The target is a DUF5622 domain-containing protein from Sulfolobaceae.

Target sequence: MLKHGKYIYVDLGNKYLKVRVLKSRDENSPDRYVLTRFVTKYRPRNVEIVKLDNLPIEVRDKITNYFL

Starting nanobody, numbered sequentially along the chain: QVQLVESGGGSVQAGGSLRLSCAASGSLSSFLLVGWFRQAPGKEREGVAALLTKDGTTYYADSVKGRFTVSLDNAKNTVYLQMNSLKPEDTALYYCAATDELAINPLDREFWGYWGQGTQVTVSA

The predicted pose of the binder on its target:
Amino acid sequence: MLKHGKYIYVDLGNKYLKVRVLKSRDENSPDRYVLTRFVTKYRPRNVEIVKLDNLPIEVRDKITNYFL
Amino acid sequence: QVQLVESGGGSVQAGGSLRLSCAASGSLSSFLLVGWFRQAPGKEREGVAALLTKDGTTYYADSVKGRFTVSLDNAKNTVYLQMNSLKPEDTALYYCAATDELAINPLDREFWGYWGQGTQVTVSA
Repeated sequence: MLKHGKYIYVDLGNKYLKVRVLKSRDENSPDRYVLTRFVTKYRPRNVEIVKLDNLPIEVRDKITNYFL
Repeated sequence: QVQLVESGGGSVQAGGSLRLSCAASGSLSSFLLVGWFRQAPGKEREGVAALLTKDGTTYYADSVKGRFTVSLDNAKNTVYLQMNSLKPEDTALYYCAATDELAINPLDREFWGYWGQGTQVTVSA
């Protein structure tokens, strides 16, 4: 089974969180974001990086609660 | 990789209780979520209960709220499902599961990648 979507990174300030974005879901829907456990202190290259504040509130709350 | 092994299934009369256990070959607390799914004959596998390993937050299917409790014992590296007030509708093959992904709906099976073989629970009227 192939996983749908693409990976982005969320800038958390001192580290970056890998997140999967489901292309089949509405662009304004919070349920298009799937958090992974992968975190790196190195700025990823050749990949989209978004600021935490630009994510839907439900997604930001989950990231804050589990990763910060 | 990580192996999950369920135990504690069996037959019980309606109104009874069972406690399921799931042992793991690797640390359960290293996953984001651990929990339980079930599959009744002729039905899709559905999420029953999940637990966030970091802080112990739990999620339940509406059909089991107030009757089932999921818990994690880090010292024994075991996740439990306490099932009280069992109904015939709870009859199913119960699977222990774990995931490194956290979706908005934590009980969505699509985002769970580690599965046990299942333990049968049968509830007679």

All structures and binding outcomes here are computational predictions, not experimental measurements.

## Leu32Asp and Glu101Tyr

The first candidate combines Leu32Asp in the binder's CDR1 with Glu101Tyr in CDR3, and scores far below the starting design, our baseline. Leu32 originally rests against the target's Arg37 and Tyr66, while Glu101 forms salt bridges with Lys3 and Arg20 and touches Val34. The mutant cannot be placed reliably on the target. Losing either the hydrophobic contact or the charge pairing could be responsible.

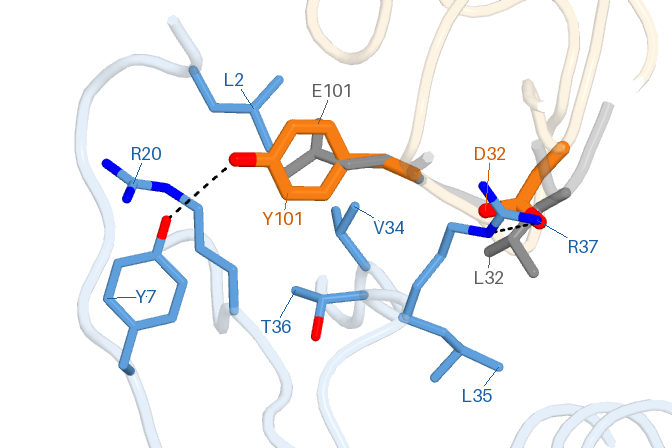
Leu32Asp and Glu101Tyr near target Arg20, Val34 and Arg37, with old side chains gray, new ones orange and target residues blue. The close-ups each come from a single predicted structure, whose polar contacts are dashed; the text follows the consensus of the predictions, so the two can differ.

## Asp100Phe and Leu102Val

The calculation disfavors Asp100Phe with Leu102Val, both in CDR3. Phe100 replaces a salt bridge to the target's Arg37 with a backbone hydrogen bond. Val102 keeps its backbone bond to target Leu35, but the shorter side chain leaves Leu35 and Lys62 for Tyr66. Nearby, the binder's Glu101 loses its pairing with Lys3, so the cost may be spread along the loop.

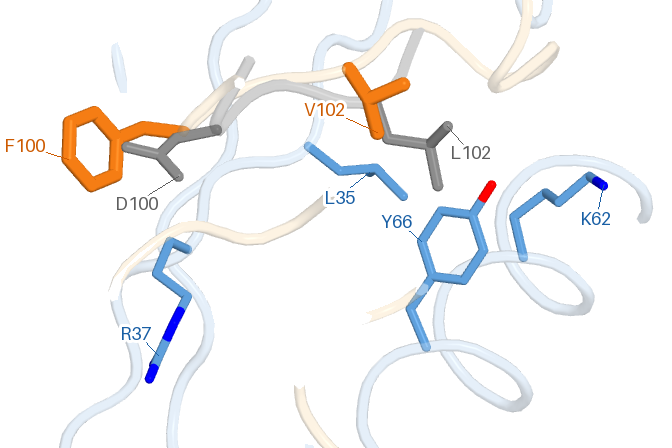
Asp100Phe and Leu102Val with target Leu35, Arg37, Lys62 and Tyr66.

## Ile104Asn

Ile104Asn, further along CDR3, scores above the baseline. Isoleucine lies against the target's Pro30, Asp31, Glu58, Val59 and Lys62, a largely charged patch. Asparagine still touches Pro30 and Asp31, and adds hydrogen bonds to Asp31 and Lys62. Its amide can both donate and accept, which probably suits a site holding opposite charges. Asn104 joins the baseline.

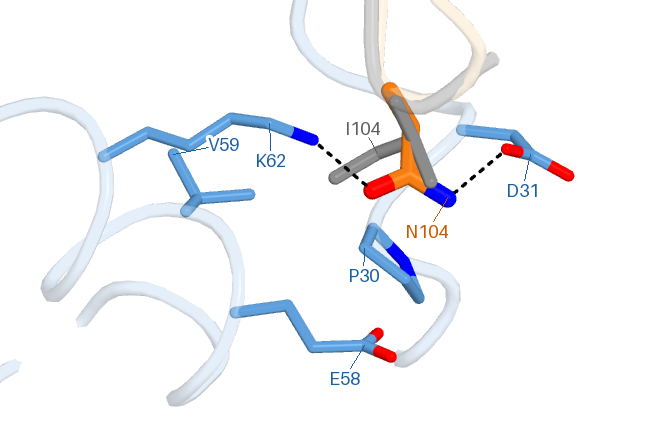
Ile104Asn among target Pro30, Asp31, Glu58, Val59 and Lys62.

## Leu102Met and Asn104Asp

Pairing Leu102Met with Asn104Asp gives a candidate that scores below the new baseline. Met102 keeps the backbone bond but, like valine, trades side-chain contact with target Leu35 and Lys62 for Tyr66. Asp104 gains a salt bridge to Lys62 while losing the hydrogen bond to Asp31, whose negative charge may now repel it. Either mutation could explain the drop.

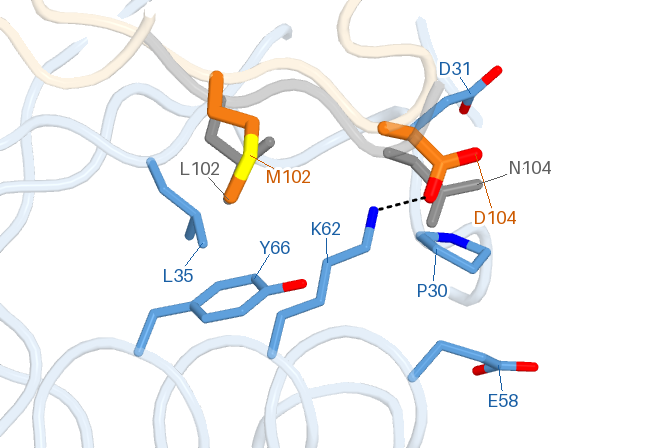
Leu102Met and Asn104Asp with target Asp31, Leu35, Lys62 and Tyr66.

## Glu101Val and Ala103Asn

Glu101Val and Ala103Asn, both in CDR3, are strongly disfavored together. In the baseline, Glu101 pairs with the target's Arg20, and Ala103 only grazes Tyr33, Val34 and Lys62. The mutant has no dependable bound structure. Valine cannot replace the salt bridge, though the larger asparagine may also disturb the loop.

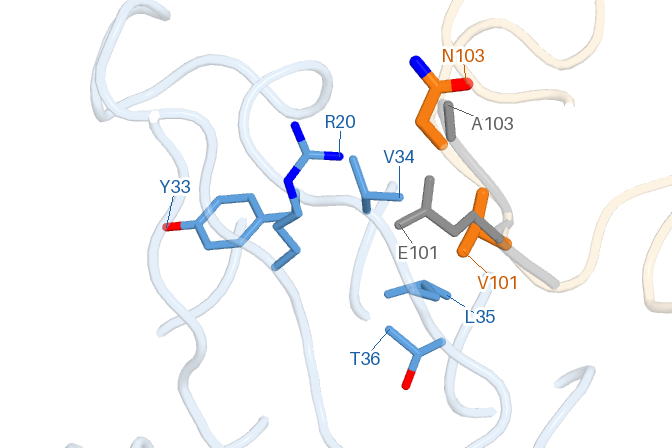
Glu101Val and Ala103Asn near target Arg20, Tyr33 and Val34.

## Leu52Tyr and Glu101Ile

With Leu52Tyr in CDR2 and Glu101Ile in CDR3, the candidate falls far below the baseline. Leu52 normally leans on target Tyr66, and Glu101 on Val34 beside its Arg20 partner, but the mutant's placement is again uncertain. Removing Glu101 is common to every such collapse so far. That suggests its charge matters, although a second mutation accompanies it each time.

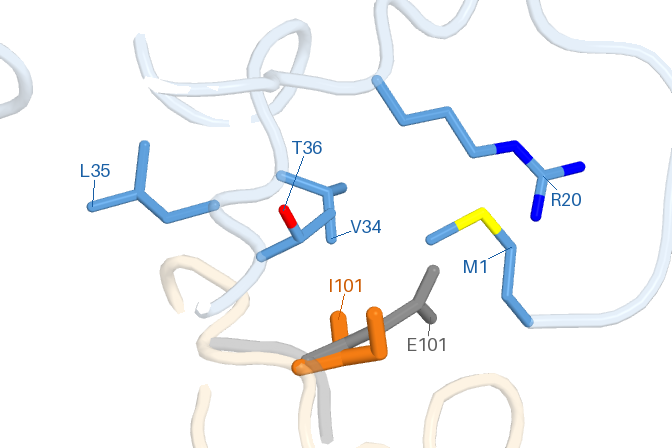
Glu101Ile near target Arg20 and Val34.

## Ser30Tyr and Asp100Tyr

Ser30Tyr in CDR1 plus Asp100Tyr in CDR3 scores below the baseline. Tyr30 preserves serine's backbone hydrogen bond to the target's Arg37 and adds side-chain packing. Tyr100 also lies against Arg37, but cannot form aspartate's salt bridge. The added aromatic contact apparently does not repay the lost charge.

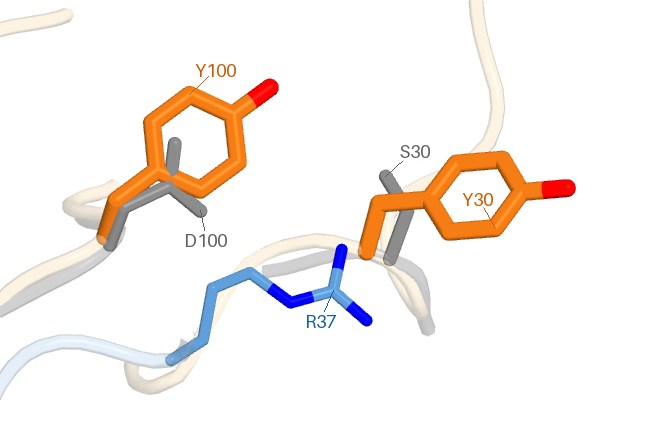
Ser30Tyr and Asp100Tyr around target Arg37.

## Asp100Arg and Asn104Gly

The calculation strongly disfavors Asp100Arg combined with Asn104Gly. Arg100 brings a positive charge toward the target's Arg37 and makes only glancing contact there. Gly104 retains the backbone bond to Lys62 but has no side chain to engage Pro30 or Asp31. Both ends of this CDR3 stretch lose interactions, and their shares of the loss cannot be separated.

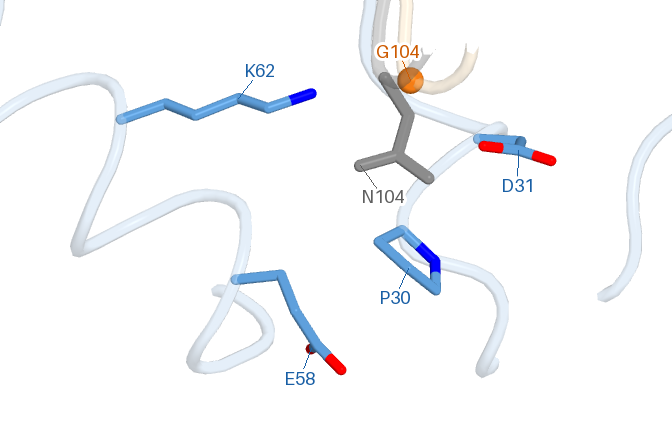
Asn104Gly beside target Pro30, Asp31, Glu58 and Lys62.

## Leu52Ile and Ala103Pro

Leu52Ile in CDR2 and Ala103Pro in CDR3 are favored as a pair. Ile52 sits against target Tyr66 as leucine does, and the binder's nearby Asp55 now touches and hydrogen-bonds to that tyrosine. Where alanine makes only faint contacts, Pro103 accepts a hydrogen bond from Lys62 through its backbone. Proline may also steady the loop, but neither mutation is tested alone. Both enter the baseline, even though the binder's Glu110 loses its salt bridge to Arg25.

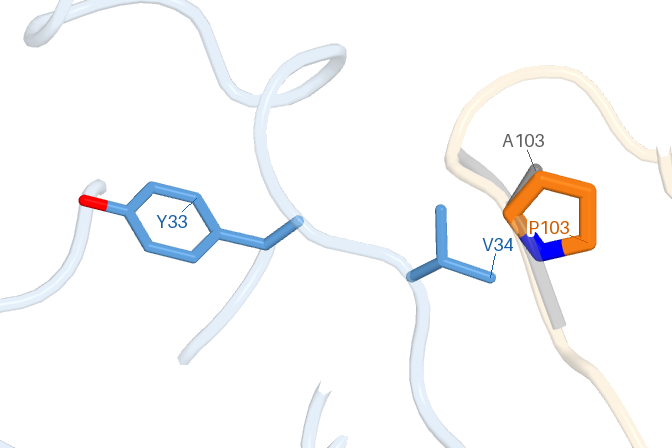
Ala103Pro next to target Tyr33 and Val34.

## Leu102Glu

On its own, Leu102Glu scores far below the baseline. In this design, Leu102 of CDR3 nestles against target Leu35 and Tyr66 while bonding backbone to backbone with Leu35. With glutamate, no convincing complex emerges. Burying a charge against these side chains is probably costly, even with the target's Lys62 nearby.

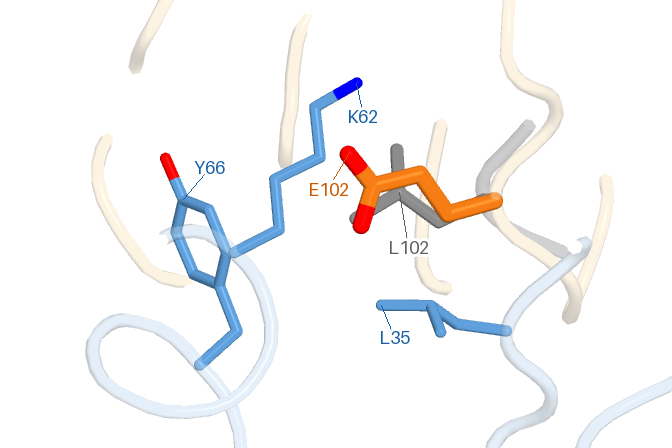
Leu102Glu laid onto the earlier design's pose, with target Leu35, Lys62 and Tyr66.

## Ser30Trp and Thr57Tyr

Ser30Trp in CDR1 and Thr57Tyr in CDR2 lift the candidate above the baseline. Trp30 keeps the backbone bond to target Arg37 and lays its ring against that residue, a common partnership for arginine. Tyr57 gives up threonine's hydrogen bond to Tyr66 and hardly meets it. The binder's Asp100 switches its salt bridge from Arg37 to Lys3, and Glu110 regains Arg25. The new ring contact is a plausible source of the gain, but is not isolated. Both mutations carry forward.

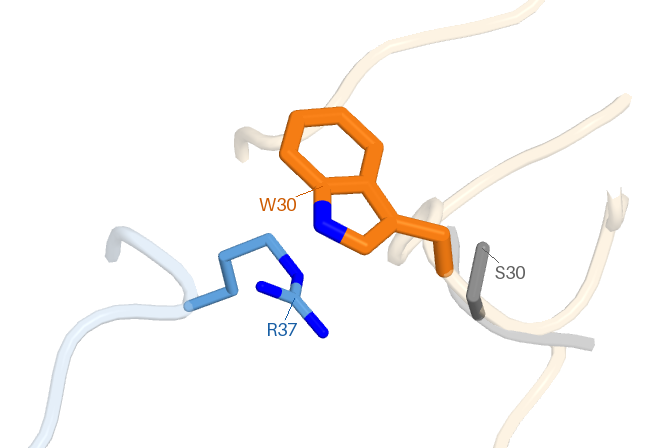
Ser30Trp beside target Arg37.

## Ile52Thr

The CDR2 mutation Ile52Thr is disfavored. Threonine still reaches the target's Tyr66, but the binder's Asp55 loses its hydrogen bond to that residue. A smaller, more polar side chain may cover the ring less well and offer its neighbor less support.

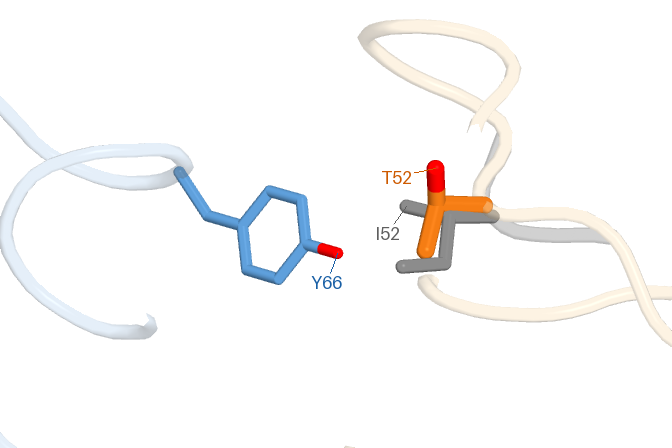
Ile52Thr against target Tyr66.

## Leu32Ile and Lys54Ile

Leu32Ile in CDR1 with Lys54Ile in CDR2 scores far below the baseline. Ile32 maintains leucine's contacts with target Thr36 and Arg37 but misses Phe67. Ile54 still touches Tyr66, yet loses both Phe67 and lysine's hydrogen bond to the Tyr66 backbone. These branched replacements seem to lack the reach needed to hold this end of the target's helix.

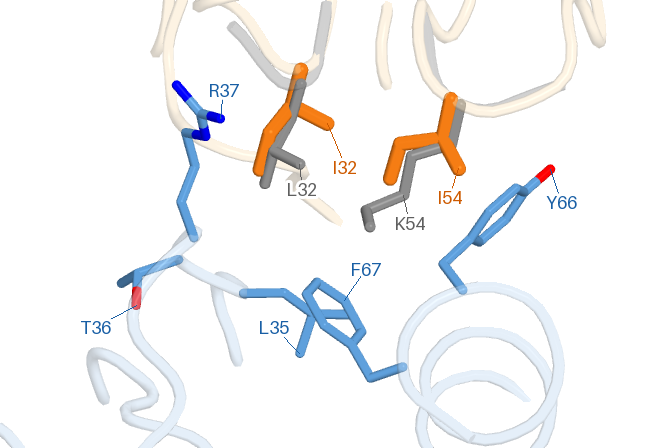
Leu32Ile and Lys54Ile with target Thr36, Arg37, Tyr66 and Phe67.

## Trp30Tyr

Trp30Tyr in CDR1 scores about level with the baseline, which keeps its tryptophan. Both residues make the same backbone bond and side-chain contact with target Arg37, so either ring appears adequate. This also points to Asp100Tyr as the likelier liability in the earlier candidate containing Tyr30.

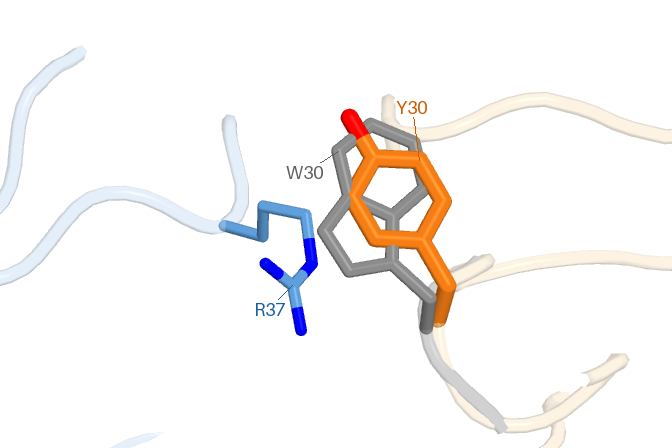
Trp30Tyr beside target Arg37.

## Glu110Leu

The calculation is essentially indifferent to Glu110Leu in CDR3, and Glu110 stays. Leucine gives up the salt bridge to target Arg25 and finds no lasting partner. That bridge comes and goes among earlier candidates too, suggesting it contributes little.

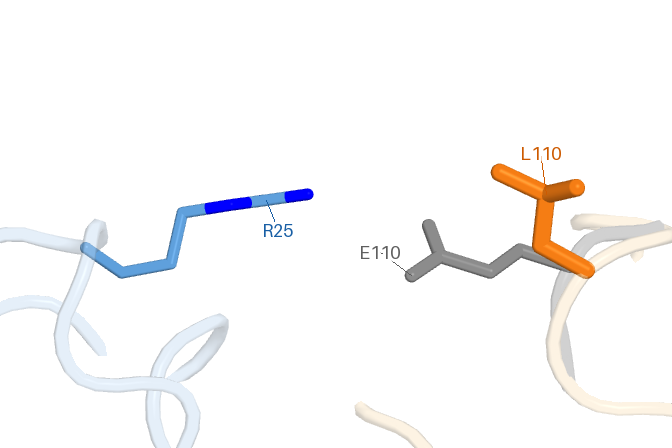
Glu110Leu near target Arg25.

## Tyr57Trp and Phe111Leu

Tyr57Trp in CDR2 and Phe111Leu in CDR3 together land far below the baseline. Trp57, like tyrosine, only brushes target Tyr66, and Leu111 meets Leu22 and Val34 just as phenylalanine does. Elsewhere, the binder's Leu32 loses Thr36 while its Asp108 gains a salt bridge to Arg25. Leucine may fill the hydrophobic patch less fully, but the contacts do not explain so large a drop.

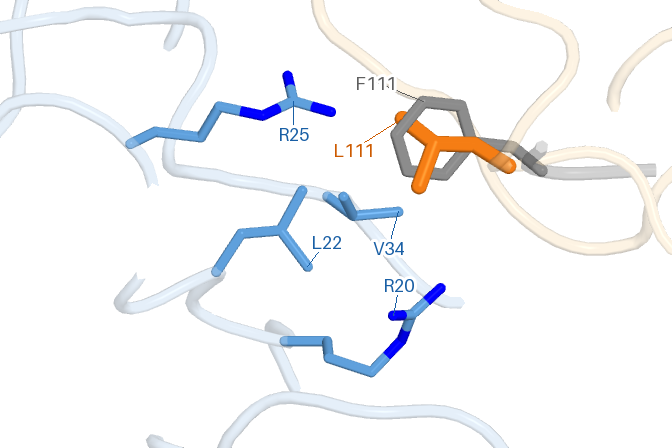
Phe111Leu with target Arg20, Leu22, Arg25 and Val34.

## What the predictions favor

The best design carries Ser30Trp, Leu52Ile, Thr57Tyr, Ala103Pro and Ile104Asn. It scores far above the starting nanobody, with a confidently modelled interface.

Final sequence: QVQLVESGGGSVQAGGSLRLSCAASGSLSWFLLVGWFRQAPGKEREGVAALITKDGYTYYADSVKGRFTVSLDNAKNTVYLQMNSLKPEDTALYYCAATDELPNNPLDREFWGYWGQGTQVTVSA

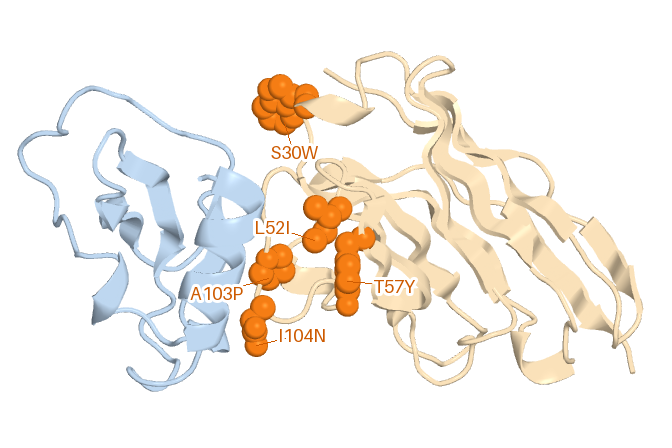
The final complex, with the target pale blue, the binder pale orange and side chains that differ from the start as orange spheres.

The predictions favor a CDR3 that runs along the target's Val34 and Leu35 strand. Single mutations give the clearest guidance: leucine rather than an acid at binder position 102, and asparagine rather than isoleucine at 104, where it bridges target Asp31 and Lys62. Paired mutations support keeping Asp100 and Glu101 acidic opposite the target's Lys3, Arg20 and Arg37. They also support Pro103, and Phe111 over target Leu22 and Val34.

In the other loops, the calculation favors tryptophan or tyrosine at binder position 30 against target Arg37. Around the target's Tyr66 and Phe67, it favors Leu32, Ile52 and Lys54, with Asp55 supplying a hydrogen bond. Binder position 110 appears tolerant. The predictions argue against removing the acids at 100 and 101, putting a charge at 102, making 52 small and polar, and assuming that similar hydrophobic side chains are interchangeable.